Scientist: The target is the rhodanese domain of human TBC domain-containing protein kinase-like protein, and the binder is a 94-residue minibinder.

Target: SKPKLLVVDIRNSEDFIRGHISGSINIPFSAAFTAEGELTQGPYTAMLQNFKGKVIVIVGHVAKHTAEFAAHLVKMKYPRICILDGGINKIKPTGLLTIP

Starting design: LSKDMKVLGVLALYSPDGDDDKDYRYFVIVFFKDGDEVKLFLAEISKEEFLKIRNSKDRKKVYKFLFKIAEKGSERVEDDKEFLKFLLDIKLNQ

How does this design sit?

Colleague: Every structure and effect on binding here is a computational judgment, not a measurement. The binder's first strand pairs with the target's backbone at Ile83 and Asp85, while a binder loop pairs with target Pro3 and Leu5. The binder's third helix covers target Ile21 and Ser22, and binder Arg54 and Glu75 form salt bridges with target Asp85 and Arg80, respectively.

Scientist: How would Asp21 to Ala and Glu78 to Ser change the binder's engagement?

Colleague: They strengthen predicted engagement, making this the current lead. Binder loop residue 21, previously without a steady contact, now grazes target Ala71. Binder Ser78 keeps the backbone pairing but stops touching target Lys4. Both edits remove negative charge, though the contacts don't explain the gain.

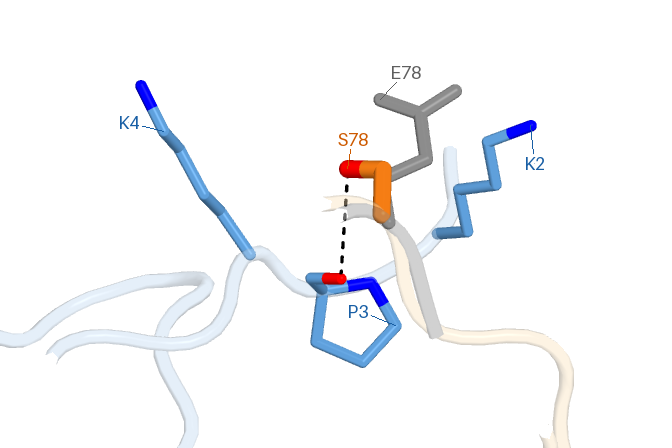
Glu78 to Ser near target Lys2, Pro3 and Lys4, with the old side chain gray, the new one orange and target residues blue. Throughout, dashed lines are the polar contacts of just the one model drawn; only those that persist from model to model count as bonds in the text.

Scientist: Which way does affinity move with Tyr14 to Val, Leu42 to Tyr and Asp89 to Phe?

Colleague: Sharply downward in the prediction, so the lead stays. Binder Tyr14 lay against target Ile83 and Asp85, while the other positions had little contact. Losing that ring may matter, but the variant cannot be placed reliably.

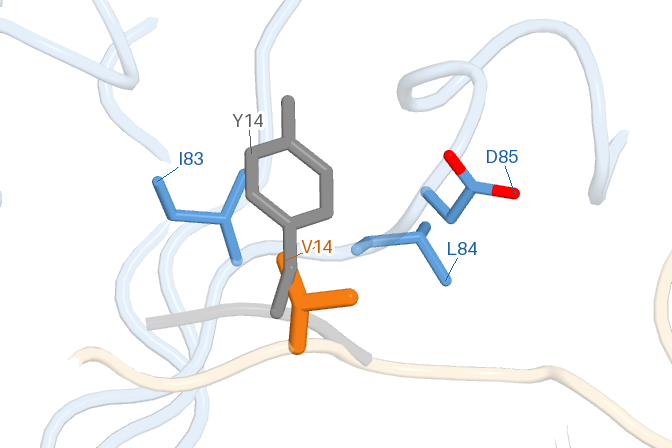
Tyr14 to Val near target Ile83, Leu84 and Asp85.

Scientist: Is Pro16 to Ser with Arg54 to Gln and Glu75 to Trp a downgrade?

Colleague: Yes, a large predicted downgrade. The edits remove the proline resting on target Ala70 and Val74, and the charges that paired with target Asp85 and Arg80. No trustworthy pose emerges, so the blame cannot be divided.

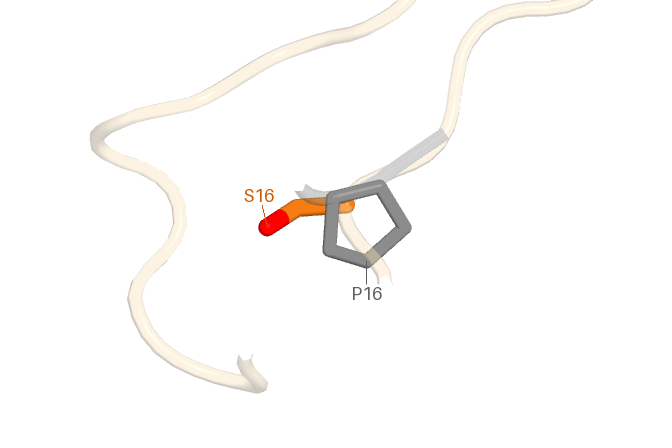
Pro16 to Ser, with the old binder laid onto the new pose.

Scientist: What do Glu75 to Ile, Val77 to His and Phe83 to Ser do to engagement?

Colleague: They greatly weaken modelled engagement. The binder shifts, and none of the edited positions holds a steady contact. Binder Val77 and Phe83 had covered target Leu5, so polar replacements plausibly suit that greasy patch poorly.

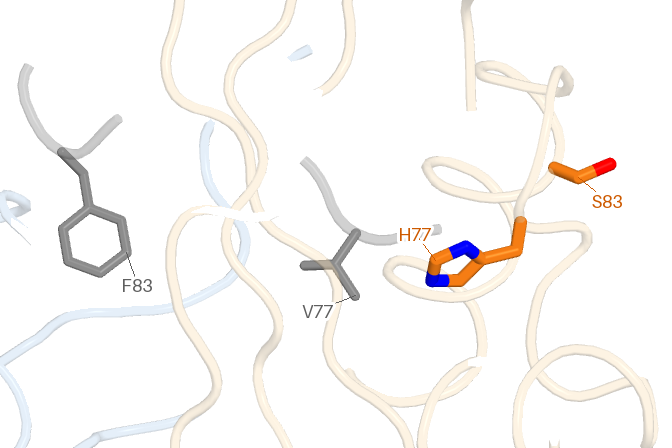
Phe83 to Ser and Val77 to His, with the old binder laid onto the new pose.

Scientist: Where does affinity go with Tyr14 to Met, Ile29 to Val, Glu75 to Val and Ile90 to Phe?

Colleague: Far downward, as computed. In a shifted pose, binder Phe90 spreads over target His20, Ile21 and the stretch from Ile91 to Gly95, while binder positions 29 and 75 let go of target Leu5 and Arg80. The new packing apparently cannot make up for the disrupted arrangement.

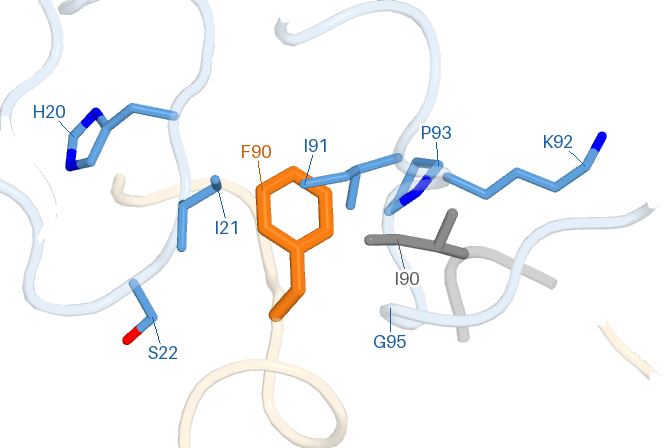
Ile90 to Phe near target His20, Ile21 and Ile91, with the old binder laid onto the new pose.

Scientist: Should Asp79 to Ala, Phe83 to Val and Phe86 to Ala count as a downgrade?

Colleague: No, a predicted upgrade, and all are carried forward. Binder Ala79 gains contact with target Leu5. In the third helix, Val83 trades target Leu5 and Ile21 for Gly23, Ala86 gives up most of the old ring's packing, and Glu82 now hydrogen-bonds to the backbone of target Gly23. Smaller side chains may let the helix settle differently.

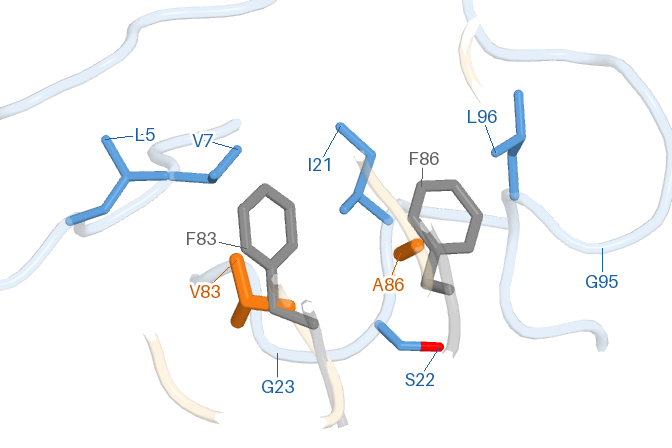
Phe86 to Ala and Phe83 to Val near target Leu5, Ile21, Ser22 and Gly23.

Scientist: How does engagement respond to Ala12 to Leu, Ile29 to Leu, Arg76 to Glu and Lys91 to Ala?

Colleague: It is predicted to strengthen, and this becomes the current lead. Binder Arg76 put a positive charge beside target Lys2, whereas glutamate forms a salt bridge. Binder Leu29 meets target Leu5 more fully, Leu12 keeps its backbone bond, and position 91 still has no steady contact. The charge reversal is an appealing explanation, but it isn't isolated.

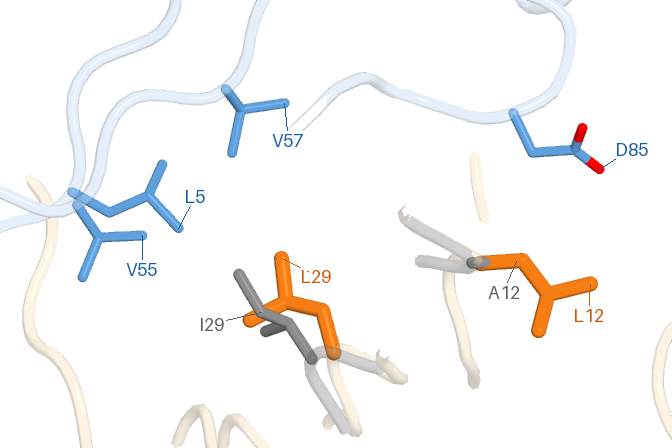
Ala12 to Leu and Ile29 to Leu near target Leu5, Val55, Val57 and Asp85.

Scientist: Which direction does affinity take with Ala21 to Leu, Glu75 to Leu and Ala86 to Leu?

Colleague: Predicted affinity stays about level, so the lead stands. Binder Leu21 still touches target Ala67, and binder Leu86 reaches target Leu96. Binder Leu75 lies against target Arg80 without the salt bridge, suggesting that bridge is dispensable.

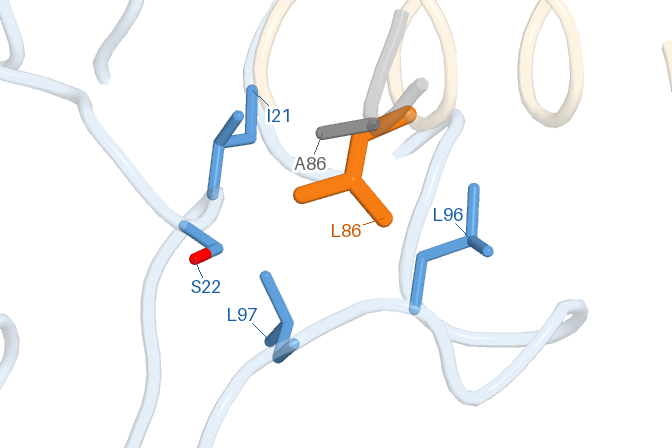
Ala86 to Leu near target Ile21, Ser22 and Leu96.

Scientist: Is a round of Leu11 to Trp, Gly18 to Leu, Phe27 to Arg and Ser78 to Phe a step down?

Colleague: Yes, a predicted step down, and it is set aside. The larger residues at binder positions 11, 18 and 78 add packing, but binder Arg27 exchanges the ring's contact with target Cys82 for hydrogen bonds to the target backbone. A charge beside that nonpolar surface could be costly, as could the extra bulk.

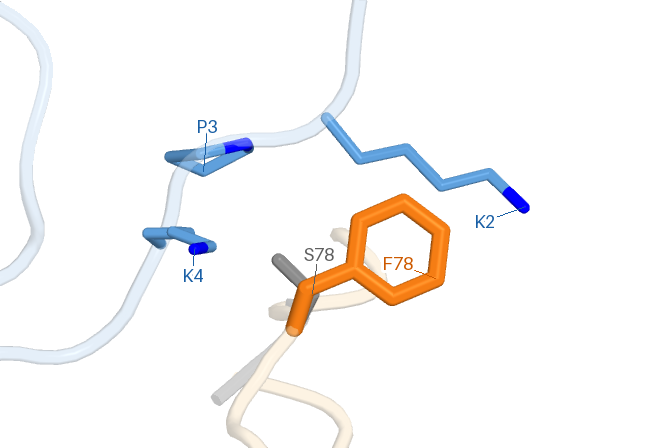
Ser78 to Phe near target Lys2, Pro3 and Lys4.

Scientist: Would Tyr14 to Phe, Asp20 to Ile and Val77 to Ile alter engagement?

Colleague: They leave modelled engagement essentially unchanged and aren't kept. Binder Phe14 preserves tyrosine's contacts, so the hydroxyl looks unnecessary. Binder Ile20 still only brushes target Ala71, and binder Ile77 fits closer to target Pro3, Leu5 and Val55 without evident benefit.

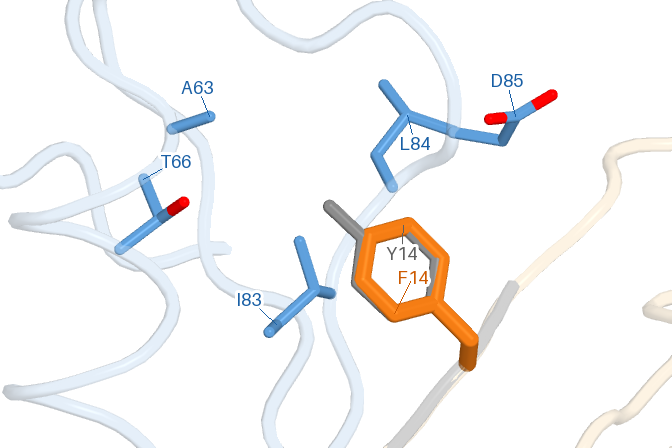
Tyr14 to Phe near target Thr66, Ile83 and Asp85.

Scientist: Does affinity rise or fall with Phe27 to Leu, Arg54 to Lys and Ala86 to Asn?

Colleague: Neither, by prediction, so the lead holds. Binder Leu27 still covers target Cys82, and binder Lys54 keeps the salt bridge to target Asp85, so both conserve the original chemistry. Binder Asn86 picks up target Leu97.

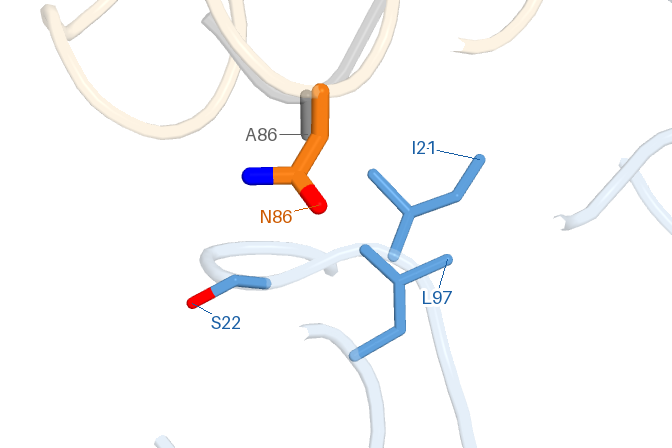
Ala86 to Asn near target Ile21, Ser22 and Leu97.

Scientist: Would Leu13 to Phe, Phe50 to Asn and Glu75 to Trp be a downgrade?

Colleague: No, a lateral move in the prediction, and it isn't adopted. Binder Phe13 occupies leucine's patch around target Val57 and Leu84. Binder Asn50 loses target Asp85 and binder Trp75 loses the salt bridge, which suggests that Trp75 alone did not cause the earlier collapse.

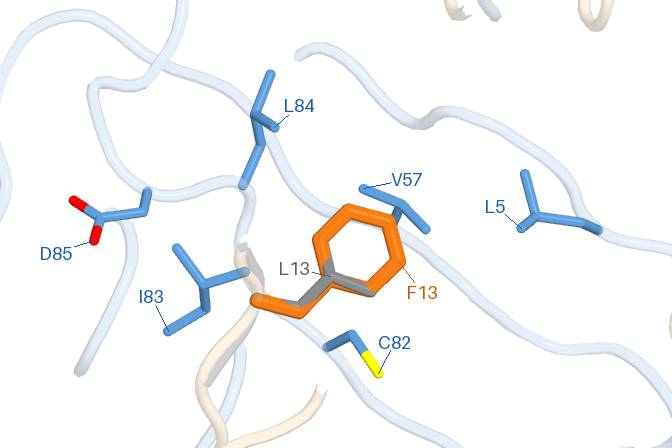
Leu13 to Phe near target Val57, Cys82 and Leu84.

Scientist: What happens to engagement with Ser15 to Ala, Asp19 to Glu, Glu49 to Gln and Ser78 to Pro?

Colleague: Computed engagement hardly changes, and the lead remains. Binder Ala15 loses the hydrogen bond to target Ile81. Binder Pro78, lacking an amide hydrogen, loses the bond to target Pro3 but rests against target Lys2 and Lys4, perhaps compensating. Binder Glu19 stays on target Lys75, and position 49 stays out of steady contact.

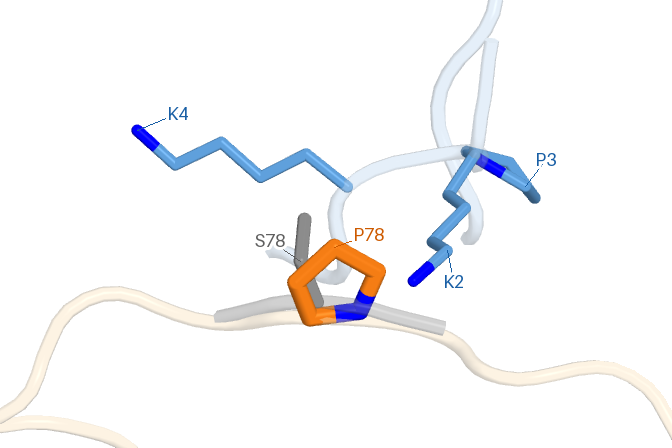
Ser78 to Pro near target Lys2, Pro3 and Lys4.

Scientist: Which way do Leu13 to Trp and Ser78 to Trp move affinity?

Colleague: Downward, as predicted, so neither is kept. Binder Trp13 extends to target Leu5, and binder Trp78 lies along target Lys2 and Lys4, but binder Leu11 loses target Leu84. Tryptophan may crowd the first strand's packing.

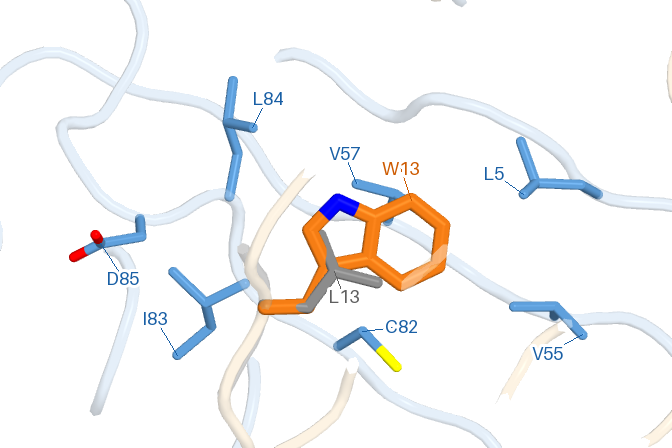
Leu13 to Trp near target Leu5, Val57 and Leu84.

Scientist: Does Pro16 to Val with Ser78 to Trp fall below the current lead?

Colleague: No, it is predicted to be roughly even, and the lead is retained. Binder Val16 keeps proline's contacts with target Ala70 and Ala71 and adds Ala67. Since binder Trp78 is tolerated here, Trp13 is the likelier liability in the previous round.

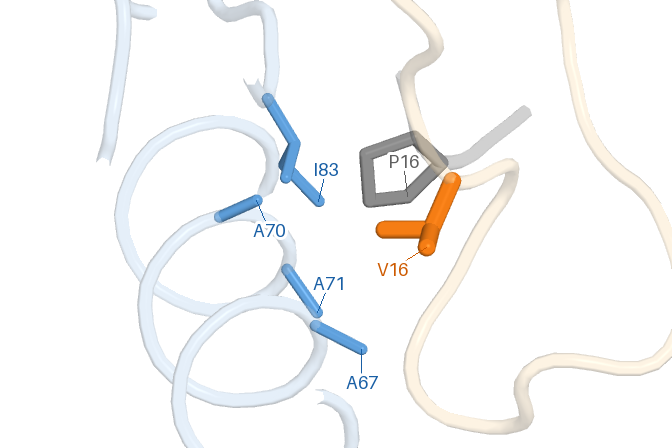
Pro16 to Val near target Ala67, Ala70 and Ala71.

Scientist: How would Leu11 to Ile, Tyr14 to Val and Ala21 to Glu change engagement?

Colleague: They slightly weaken predicted engagement. Binder Ile11 only skims target Leu84, binder Val14 loses target Asp85, and binder Glu21 brings a like charge near target Glu68. Any could contribute, but so mild a decline suggests that Val14 alone doesn't explain the earlier large drop.

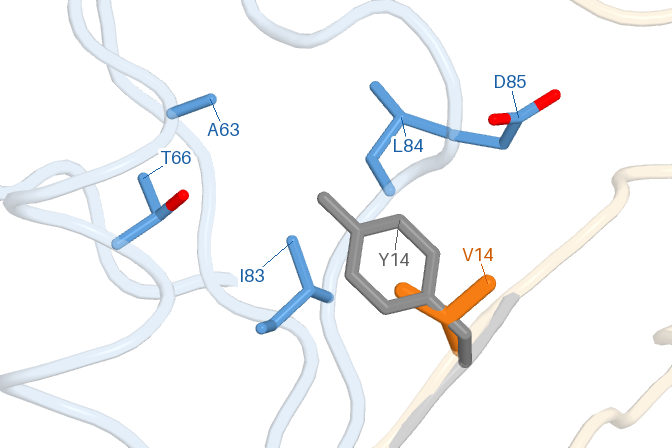
Tyr14 to Val near target Thr66, Ile83 and Asp85.

Scientist: Which design comes out best overall?

Colleague: The current lead, predicted to be far better than the start. It carries Ala12 to Leu, Asp21 to Ala, Ile29 to Leu, Arg76 to Glu, Glu78 to Ser, Asp79 to Ala, Phe83 to Val, Phe86 to Ala and Lys91 to Ala.

Final design: LSKDMKVLGVLLLYSPDGDDAKDYRYFVLVFFKDGDEVKLFLAEISKEEFLKIRNSKDRKKVYKFLFKIAEKGSEEVSADKEVLKALLDIALNQ

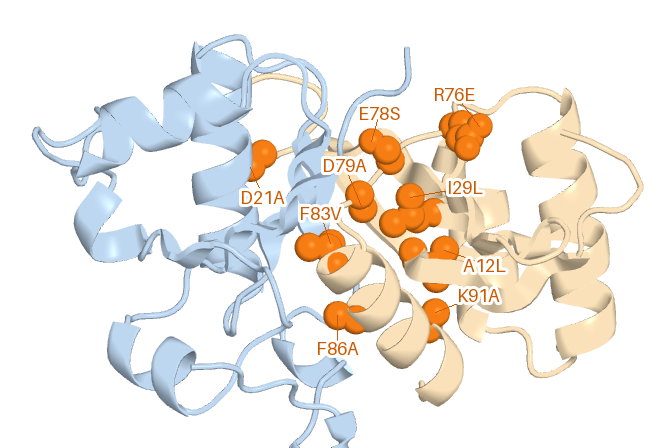
The whole final complex, with the target pale blue, the binder pale orange and side chains that differ from the start as orange spheres.

Scientist: So what does this target want from a binder?

Colleague: The predictions favor a first strand paired with target Ile83 and Asp85, carrying leucine at 11, leucine or phenylalanine at 13, an aromatic ring at 14, and proline or valine at 16. Nonpolar binder residues at 27 and 29 suit target Cys82 and Leu5. Around that core, they favor a positive binder residue at 54 for target Asp85, a negative one at 76 for target Lys2, and backbone pairing at 78, where the side chain can vary. Modest nonpolar residues suit binder positions 77, 79 and 83, while 75 and 86 are permissive.

They lean against tryptophan at binder position 13, arginine at 27, acids at 21, and polar residues at 77 and 83. Those cautions are inferred from grouped edits, and added contact alone is no sign of better predicted binding.